# Substitutions at the interface of a nanobody and a YdhG-like domain

The target was a YdhG-like domain-containing protein, or possibly one domain of it, and the binder was a 123-residue nanobody.

Target sequence: MSNDWRATRVDEVRSLIVRAEPDITEEVKWRKPSNPDGVPTFSLDGLVLTLETYKDKIKVTFAKGASLPDPAKVFNASLDAGTRRAIDLKESDVLDPEAFVALVQAAVAVNRE

Starting nanobody: QVQLQESGGGLVQAGSSLRLACAATGSDSSLLLEGWYRQAPGKQRGMVAIILSSGTIFYADSVKGRFTISRDNAKNTVYLQMNSLKPEDTATYYCHAIQLRRFGTKITGAQYWGQGTQVTVSS

The site spanned a target helix bearing Glu12, Ser15, Val18 and Arg19, the following loop and strand, and nearby Pro97. Numbering is sequential along each chain rather than by an antibody scheme, and all substitutions are in the binder. Structures and binding changes alike were computed, not measured, with each variant judged by its modelled interface against the best design so far.

## The helical face and its surroundings

The first variant combined Phe58Ser in CDR2 with Ile98Leu in CDR3 and was predicted to destabilize the complex. Phe58 had rested against the target's Glu12 and Pro97, and Ile98 against its Val18 and Arg19. The variant had no reliable placement, so lost ring surface and altered branching both remained possible causes.

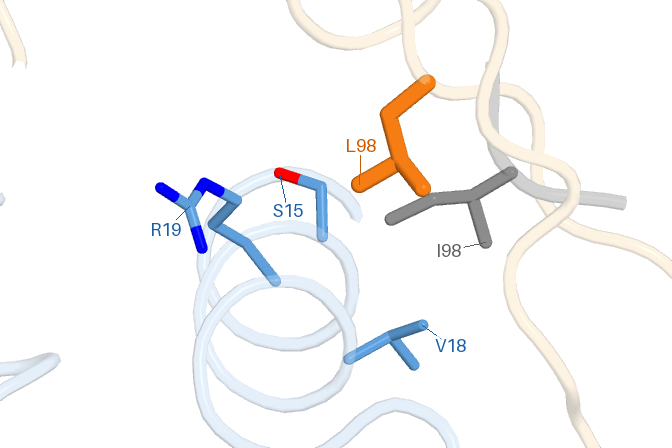
Ile98Leu beside the target's Ser15, Val18 and Arg19, with the old side chain gray, the new one orange and target residues blue. In every panel, a dashed line is a polar contact in that particular model; the discussion ignores those that don't recur across predictions.

Ile107Ser with Gly109Phe, both in CDR3, was expected to hurt. Ile107 had shared a backbone hydrogen bond with the target's Glu26, while Gly109 grazed its Val18, Pro22 and Ile24. A phenyl ring may have crowded that space, but the binding mode became too uncertain to tell.

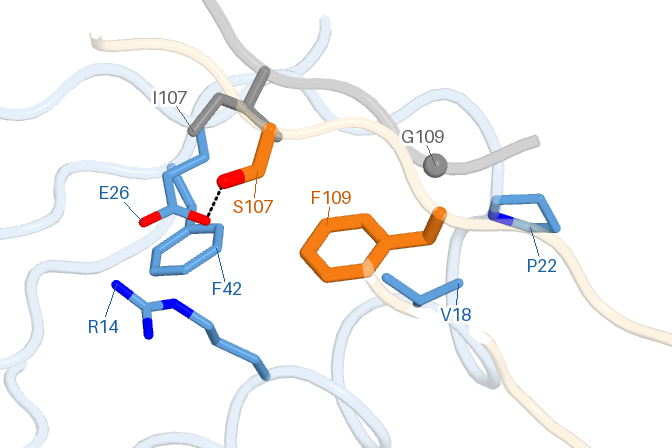
Gly109Phe and Ile107Ser near the target's Arg14, Val18, Pro22, Glu26 and Phe42.

On its own, Phe58Lys was predicted to destabilize the complex, and no dependable pose emerged. Although lysine could in principle pair with the target's Glu12, its flexible chain was probably a poor replacement for a flat ring against Pro97.

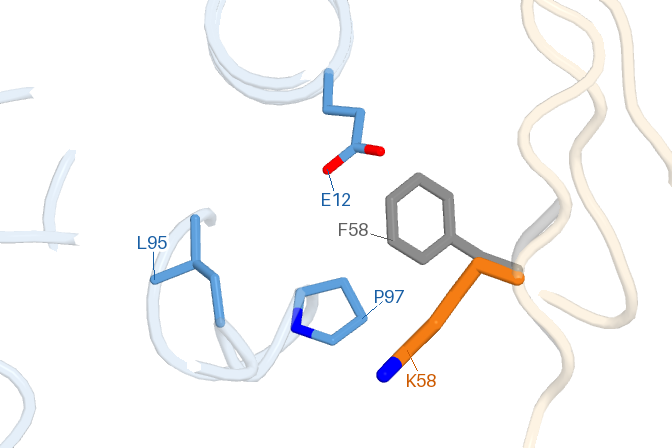
Phe58Lys, overlaid on the earlier pose, near the target's Glu12, Leu95 and Pro97.

Pairing Phe58Lys with Thr108Tyr in CDR3 was also expected to hurt. Thr108 had only skimmed target residues Pro22 through Thr25. The pose was again unresolved, as with the lysine alone, so the tyrosine offered no evident rescue.

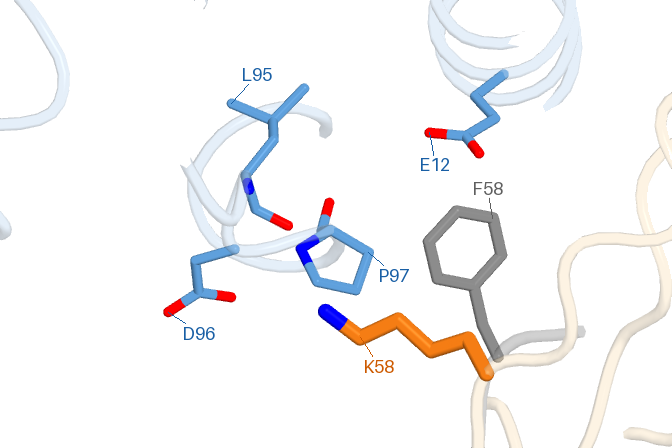
Phe58Lys, overlaid on the earlier pose, with the target's Glu12, Leu95, Asp96 and Pro97.

Leu33Tyr in CDR1, together with Ile98Leu, was predicted to destabilize the complex. The original side chains had covered the target's Ser15, Val18 and Arg19. Either new shape might have fitted that helix badly, but without a trustworthy pose neither could be blamed. The starting design remained in place.

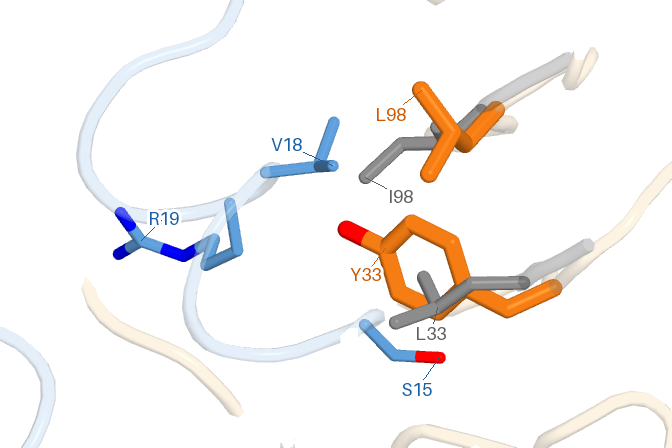
Ile98Leu and Leu33Tyr, overlaid on the earlier pose, near the target's Ser15, Val18 and Arg19.

## The strand edge and the Pro97 patch

Ile107Thr was predicted to stabilize the complex and became the best design so far. The backbone hydrogen bond to the target's Glu26 gave way to packing against that residue as the nanobody shifted. The binder's Ile50 reached Pro97, its Ser54 hydrogen-bonded to Glu12, and its Ile98 traded Arg19 for Ser15, while contacts with the target's Thr25 and Pro22 lapsed. The benefit probably came from this resettling as a whole.

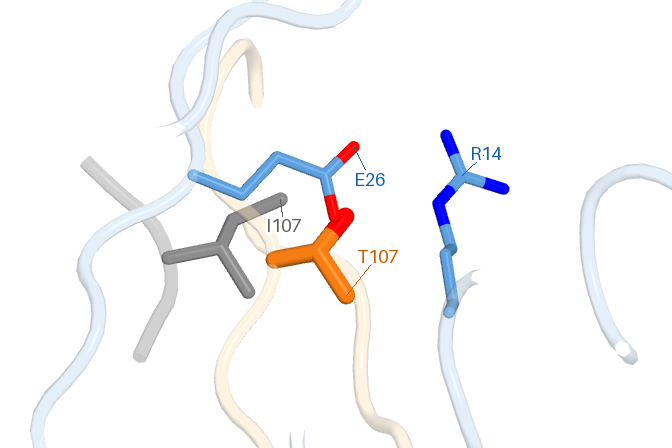
Ile107Thr beside the target's Arg14 and Glu26.

Glu34Val in CDR1 with Phe58His was expected to help, and both were carried forward. Glu34 had lightly touched the target's Leu16 and Arg19, whereas valine made no lasting contact. Phe58, by then against the target's Val94 and Pro97, became a smaller ring that retained Pro97. Elsewhere, the binder's Arg102 formed a salt bridge with Asp11 and its Trp113 met Arg19. These additions may explain the gain, which could not be assigned to either substitution.

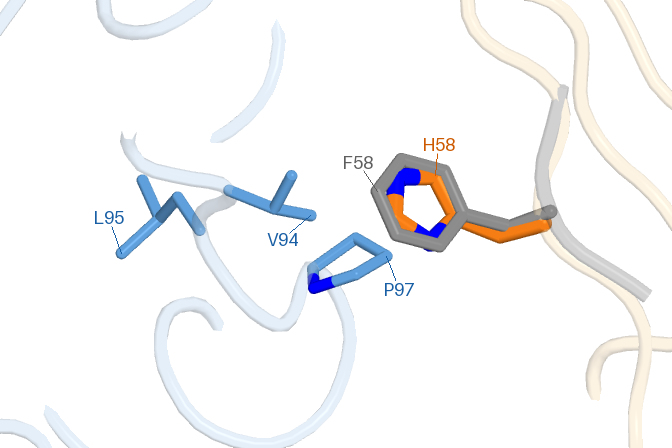
Phe58His near the target's Val94, Leu95 and Pro97.

## Around the target's Asp11, Glu12 and Arg14

The CDR1 pair Leu32Phe and Leu33Ser was predicted to destabilize the complex greatly. Leu32 had lain against the target's Asp11, and Leu33 against its Ser15 and Leu16. In the variant's different pose, Phe32 found no consistent partner, while Ser33 hydrogen-bonded to Asp11 and Ser15. Those bonds apparently could not replace the leucines' nonpolar cover.

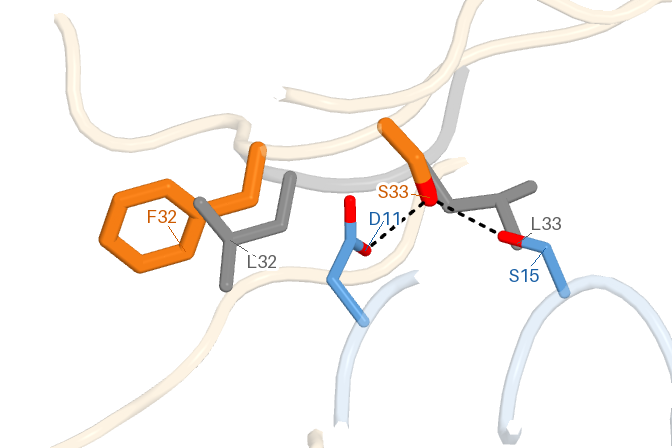
Leu33Ser and Leu32Phe near the target's Asp11 and Ser15, with the old binder overlaid on the new pose.

Ser54Asn in CDR2 with Leu100Ile in CDR3 was expected to hurt badly. Ser54 had held the target's Glu12 through backbone and side-chain hydrogen bonds, but asparagine leaned on Thr8 instead. Leu100 had fitted against the target's Asp11 and Arg14, while isoleucine merely brushed Val18. The binder's Ile98 and Trp113 also lost contacts. Gains elsewhere, including a hydrogen bond from its His58 to Glu12, seemingly fell short of compensating.

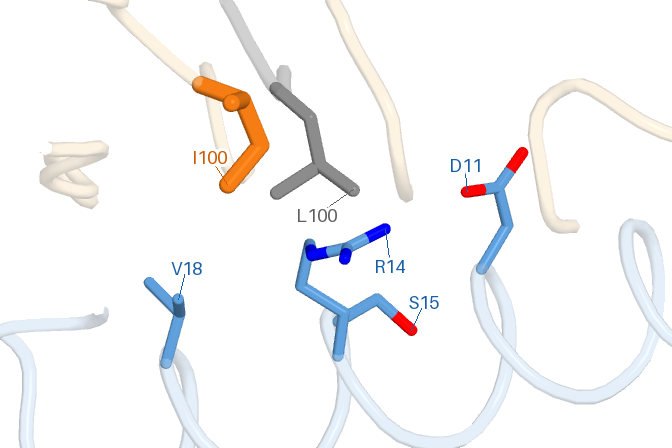
Leu100Ile near the target's Asp11, Arg14, Ser15 and Val18.

A large destabilization was predicted for Thr107Lys alone. Threonine had made only faint contact with the target's Arg14 and Glu26. Lysine lay against Glu26 but brought a positive charge close to Arg14, and the binder's Arg102 left that area, losing its salt bridge with Asp11. Charge repulsion was the likely cause.

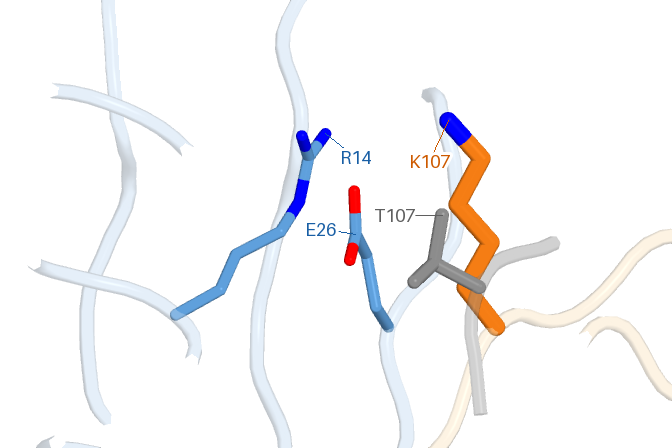
Thr107Lys beside the target's Arg14 and Glu26.

Leu52Phe in CDR2 left predicted stability essentially unchanged and was not kept. The ring preserved leucine's contact with the target's Glu12 and extended to Leu16, and the binder's Thr56 gained a hydrogen bond to Glu12. The contacts did not explain why these additions brought no benefit.

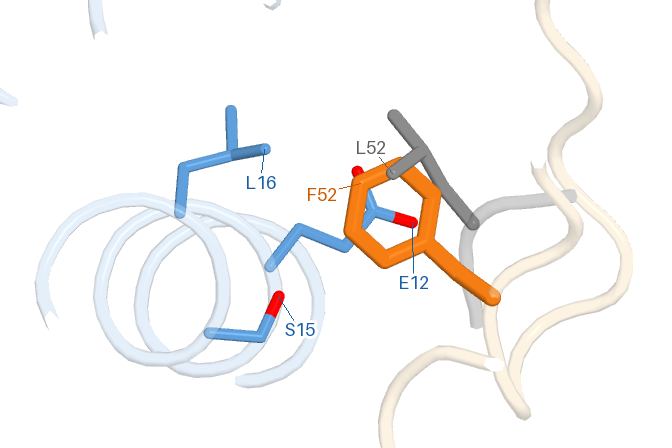
Leu52Phe near the target's Glu12, Ser15 and Leu16.

## CDR3 beside the target's Val28 and Arg31

Lys106Glu was expected to hurt. Lysine had been in marginal contact with the target's Glu26, and glutamate formed a salt bridge with its Arg31. The new contact did not account for the outcome, although exposed salt bridges often contribute little because water competes for both charges.

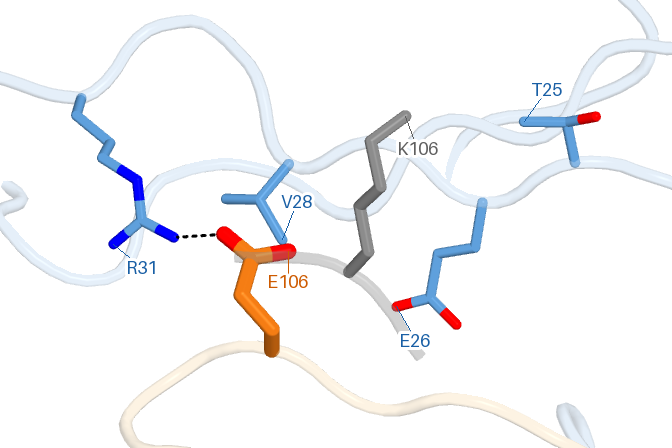
Lys106Glu near the target's Thr25, Glu26, Val28 and Arg31.

Together, Leu32Val and Thr105Ile were predicted to stabilize the complex, giving a new best design so far. The shorter Val32 drew back from the target's Asp11, only grazing it and Ser15. In CDR3, Thr105 had formed a backbone hydrogen bond with the target's Val28, whereas isoleucine nestled against Val28 and Arg31. Valine and the aliphatic stem of arginine plausibly suited a nonpolar partner, though neither substitution was tested alone.

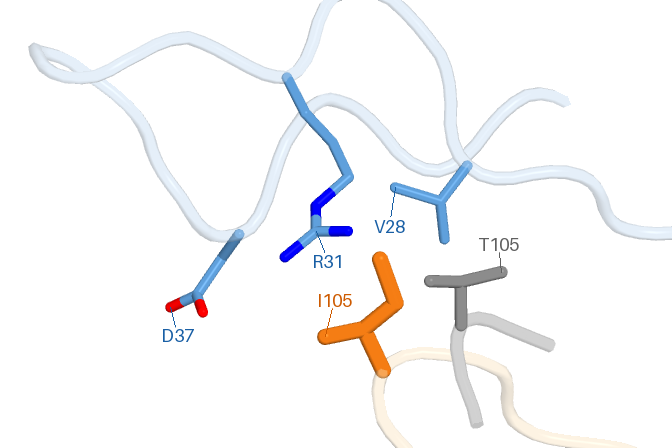
Thr105Ile near the target's Val28, Arg31 and Asp37, with the old binder overlaid on the new pose.

## Along the target's N-terminal helix

Leu52Phe, introduced into this updated design, was expected to help and was retained. The ring again added the target's Leu16 to the existing Glu12 contact, while the binder's Ser54 lost its backbone hydrogen bond to Glu12. Since the same reach had been neutral before Val32 and Ile105 were present, its value apparently depended on the rest of the interface.

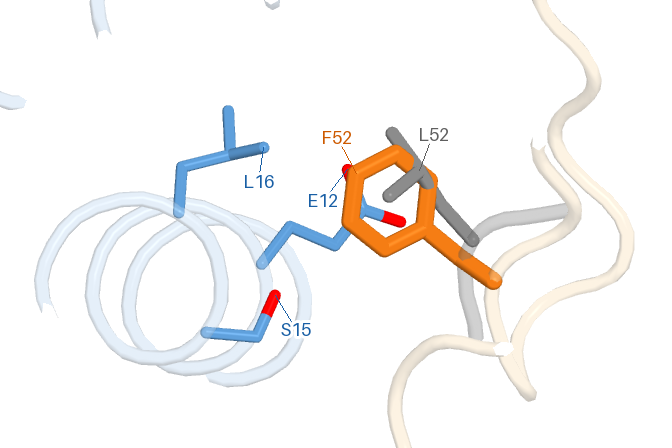
Leu52Phe with the target's Glu12, Ser15 and Leu16.

His96Tyr with Leu100Ser, both in CDR3, was predicted to destabilize the complex severely. Tyrosine kept histidine's contact with the target's Arg19, but serine gave up leucine's hold on Asp11 and Arg14. The pose shifted, pulling the binder's Val32 from Ser15 and its Ile105 from Val28 and Arg31, although its Thr56 gained a hydrogen bond to Glu12. As with isoleucine earlier, the loss of leucine's fit was suspect, but its effect was not isolated.

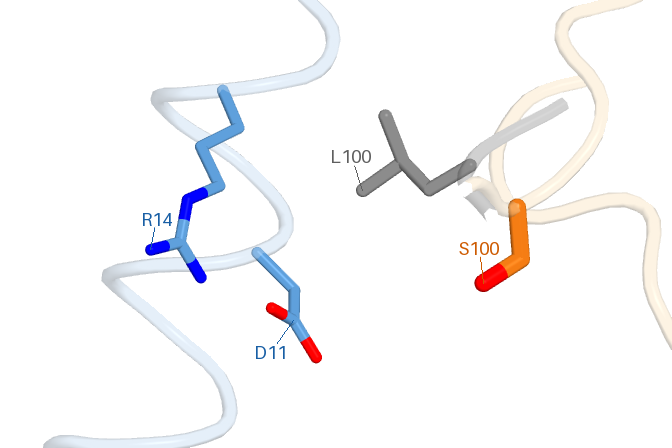
Leu100Ser beside the target's Asp11 and Arg14.

Thr107Phe was expected neither to help nor to hurt appreciably, so threonine stayed. Both side chains rested against the target's Arg14. The binder's Arg102 lost its salt bridge with Asp11, as it had with Lys107, suggesting that the lysine's large penalty involved more than that bridge.

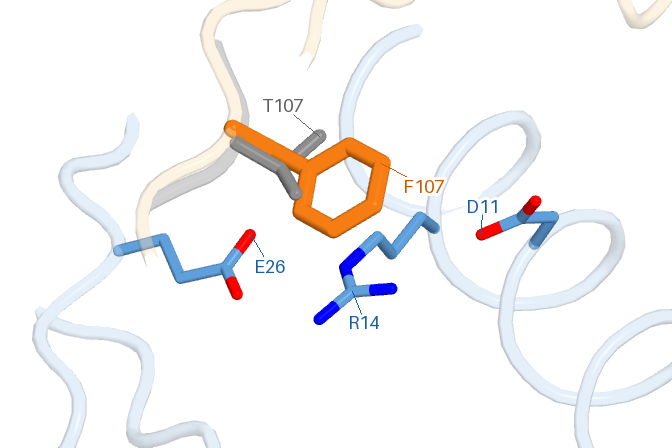
Thr107Phe near the target's Asp11, Arg14 and Glu26.

Leu33Gly with Ser54Gln was predicted to destabilize the complex. Glycine abandoned leucine's contact with the target's Ser15, and glutamine, like asparagine before it, exchanged hydrogen bonding to Glu12 for contact with Thr8. The binder's Thr56 bonded to Glu12, but its Gln111 left Arg19. Either substitution could have been responsible.

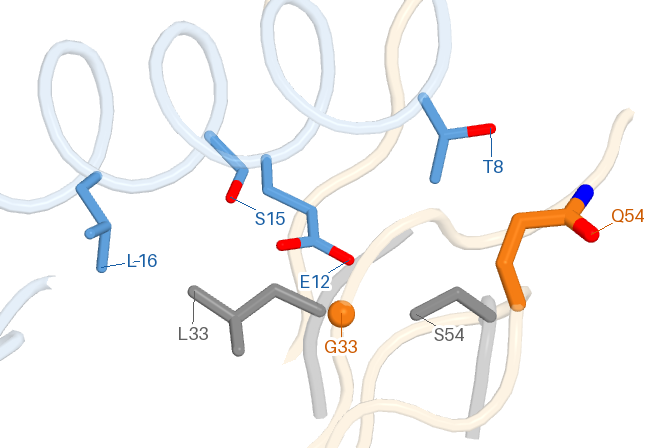
Ser54Gln and Leu33Gly near the target's Thr8, Glu12, Ser15 and Leu16.

## The interface as a whole

The best design overall carried Leu32Val, Glu34Val, Leu52Phe, Phe58His, Thr105Ile and Ile107Thr. It had a confidently modelled interface and was predicted to form a far more stable complex than the starting nanobody.

Final nanobody: QVQLQESGGGLVQAGSSLRLACAATGSDSSLVLVGWYRQAPGKQRGMVAIIFSSGTIHYADSVKGRFTISRDNAKNTVYLQMNSLKPEDTATYYCHAIQLRRFGIKTTGAQYWGQGTQVTVSS

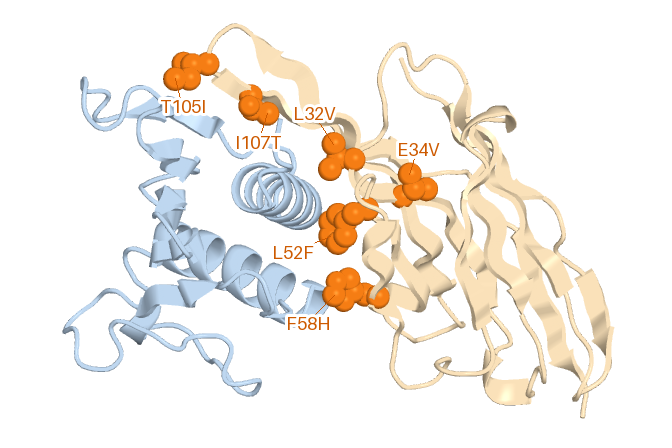
The whole final complex, with the target pale blue, the binder pale orange and side chains that differ from the start as orange spheres.

The predictions favored close, largely nonpolar cover of the target's helix. Binder residues Val32, Leu33 and Ile98 covered Ser15, Leu100 met Asp11 and Arg14, and Phe52 spanned Glu12 and Leu16. The target's Arg19 was surrounded by Tyr37, which hydrogen-bonded to it, along with His96, Ile98, Gln111 and Trp113. Polar support came from the binder's small Ser54 at Glu12 and its Arg102 at Asp11.

At the edges, the predictions favored a ring at binder position 58 against the target's Pro97, a nonpolar side chain at 105 against Val28 and Arg31, and uncharged threonine or phenylalanine at 107 beside Arg14. They argued most directly against lysine at 58 or 107 and glutamate at 106. Replacing the binder's Leu33, Ser54, Ile98 or Leu100 was also disfavored, though only ever in combination with another substitution. Throughout, a new hydrogen bond or salt bridge did not by itself ensure a predicted gain.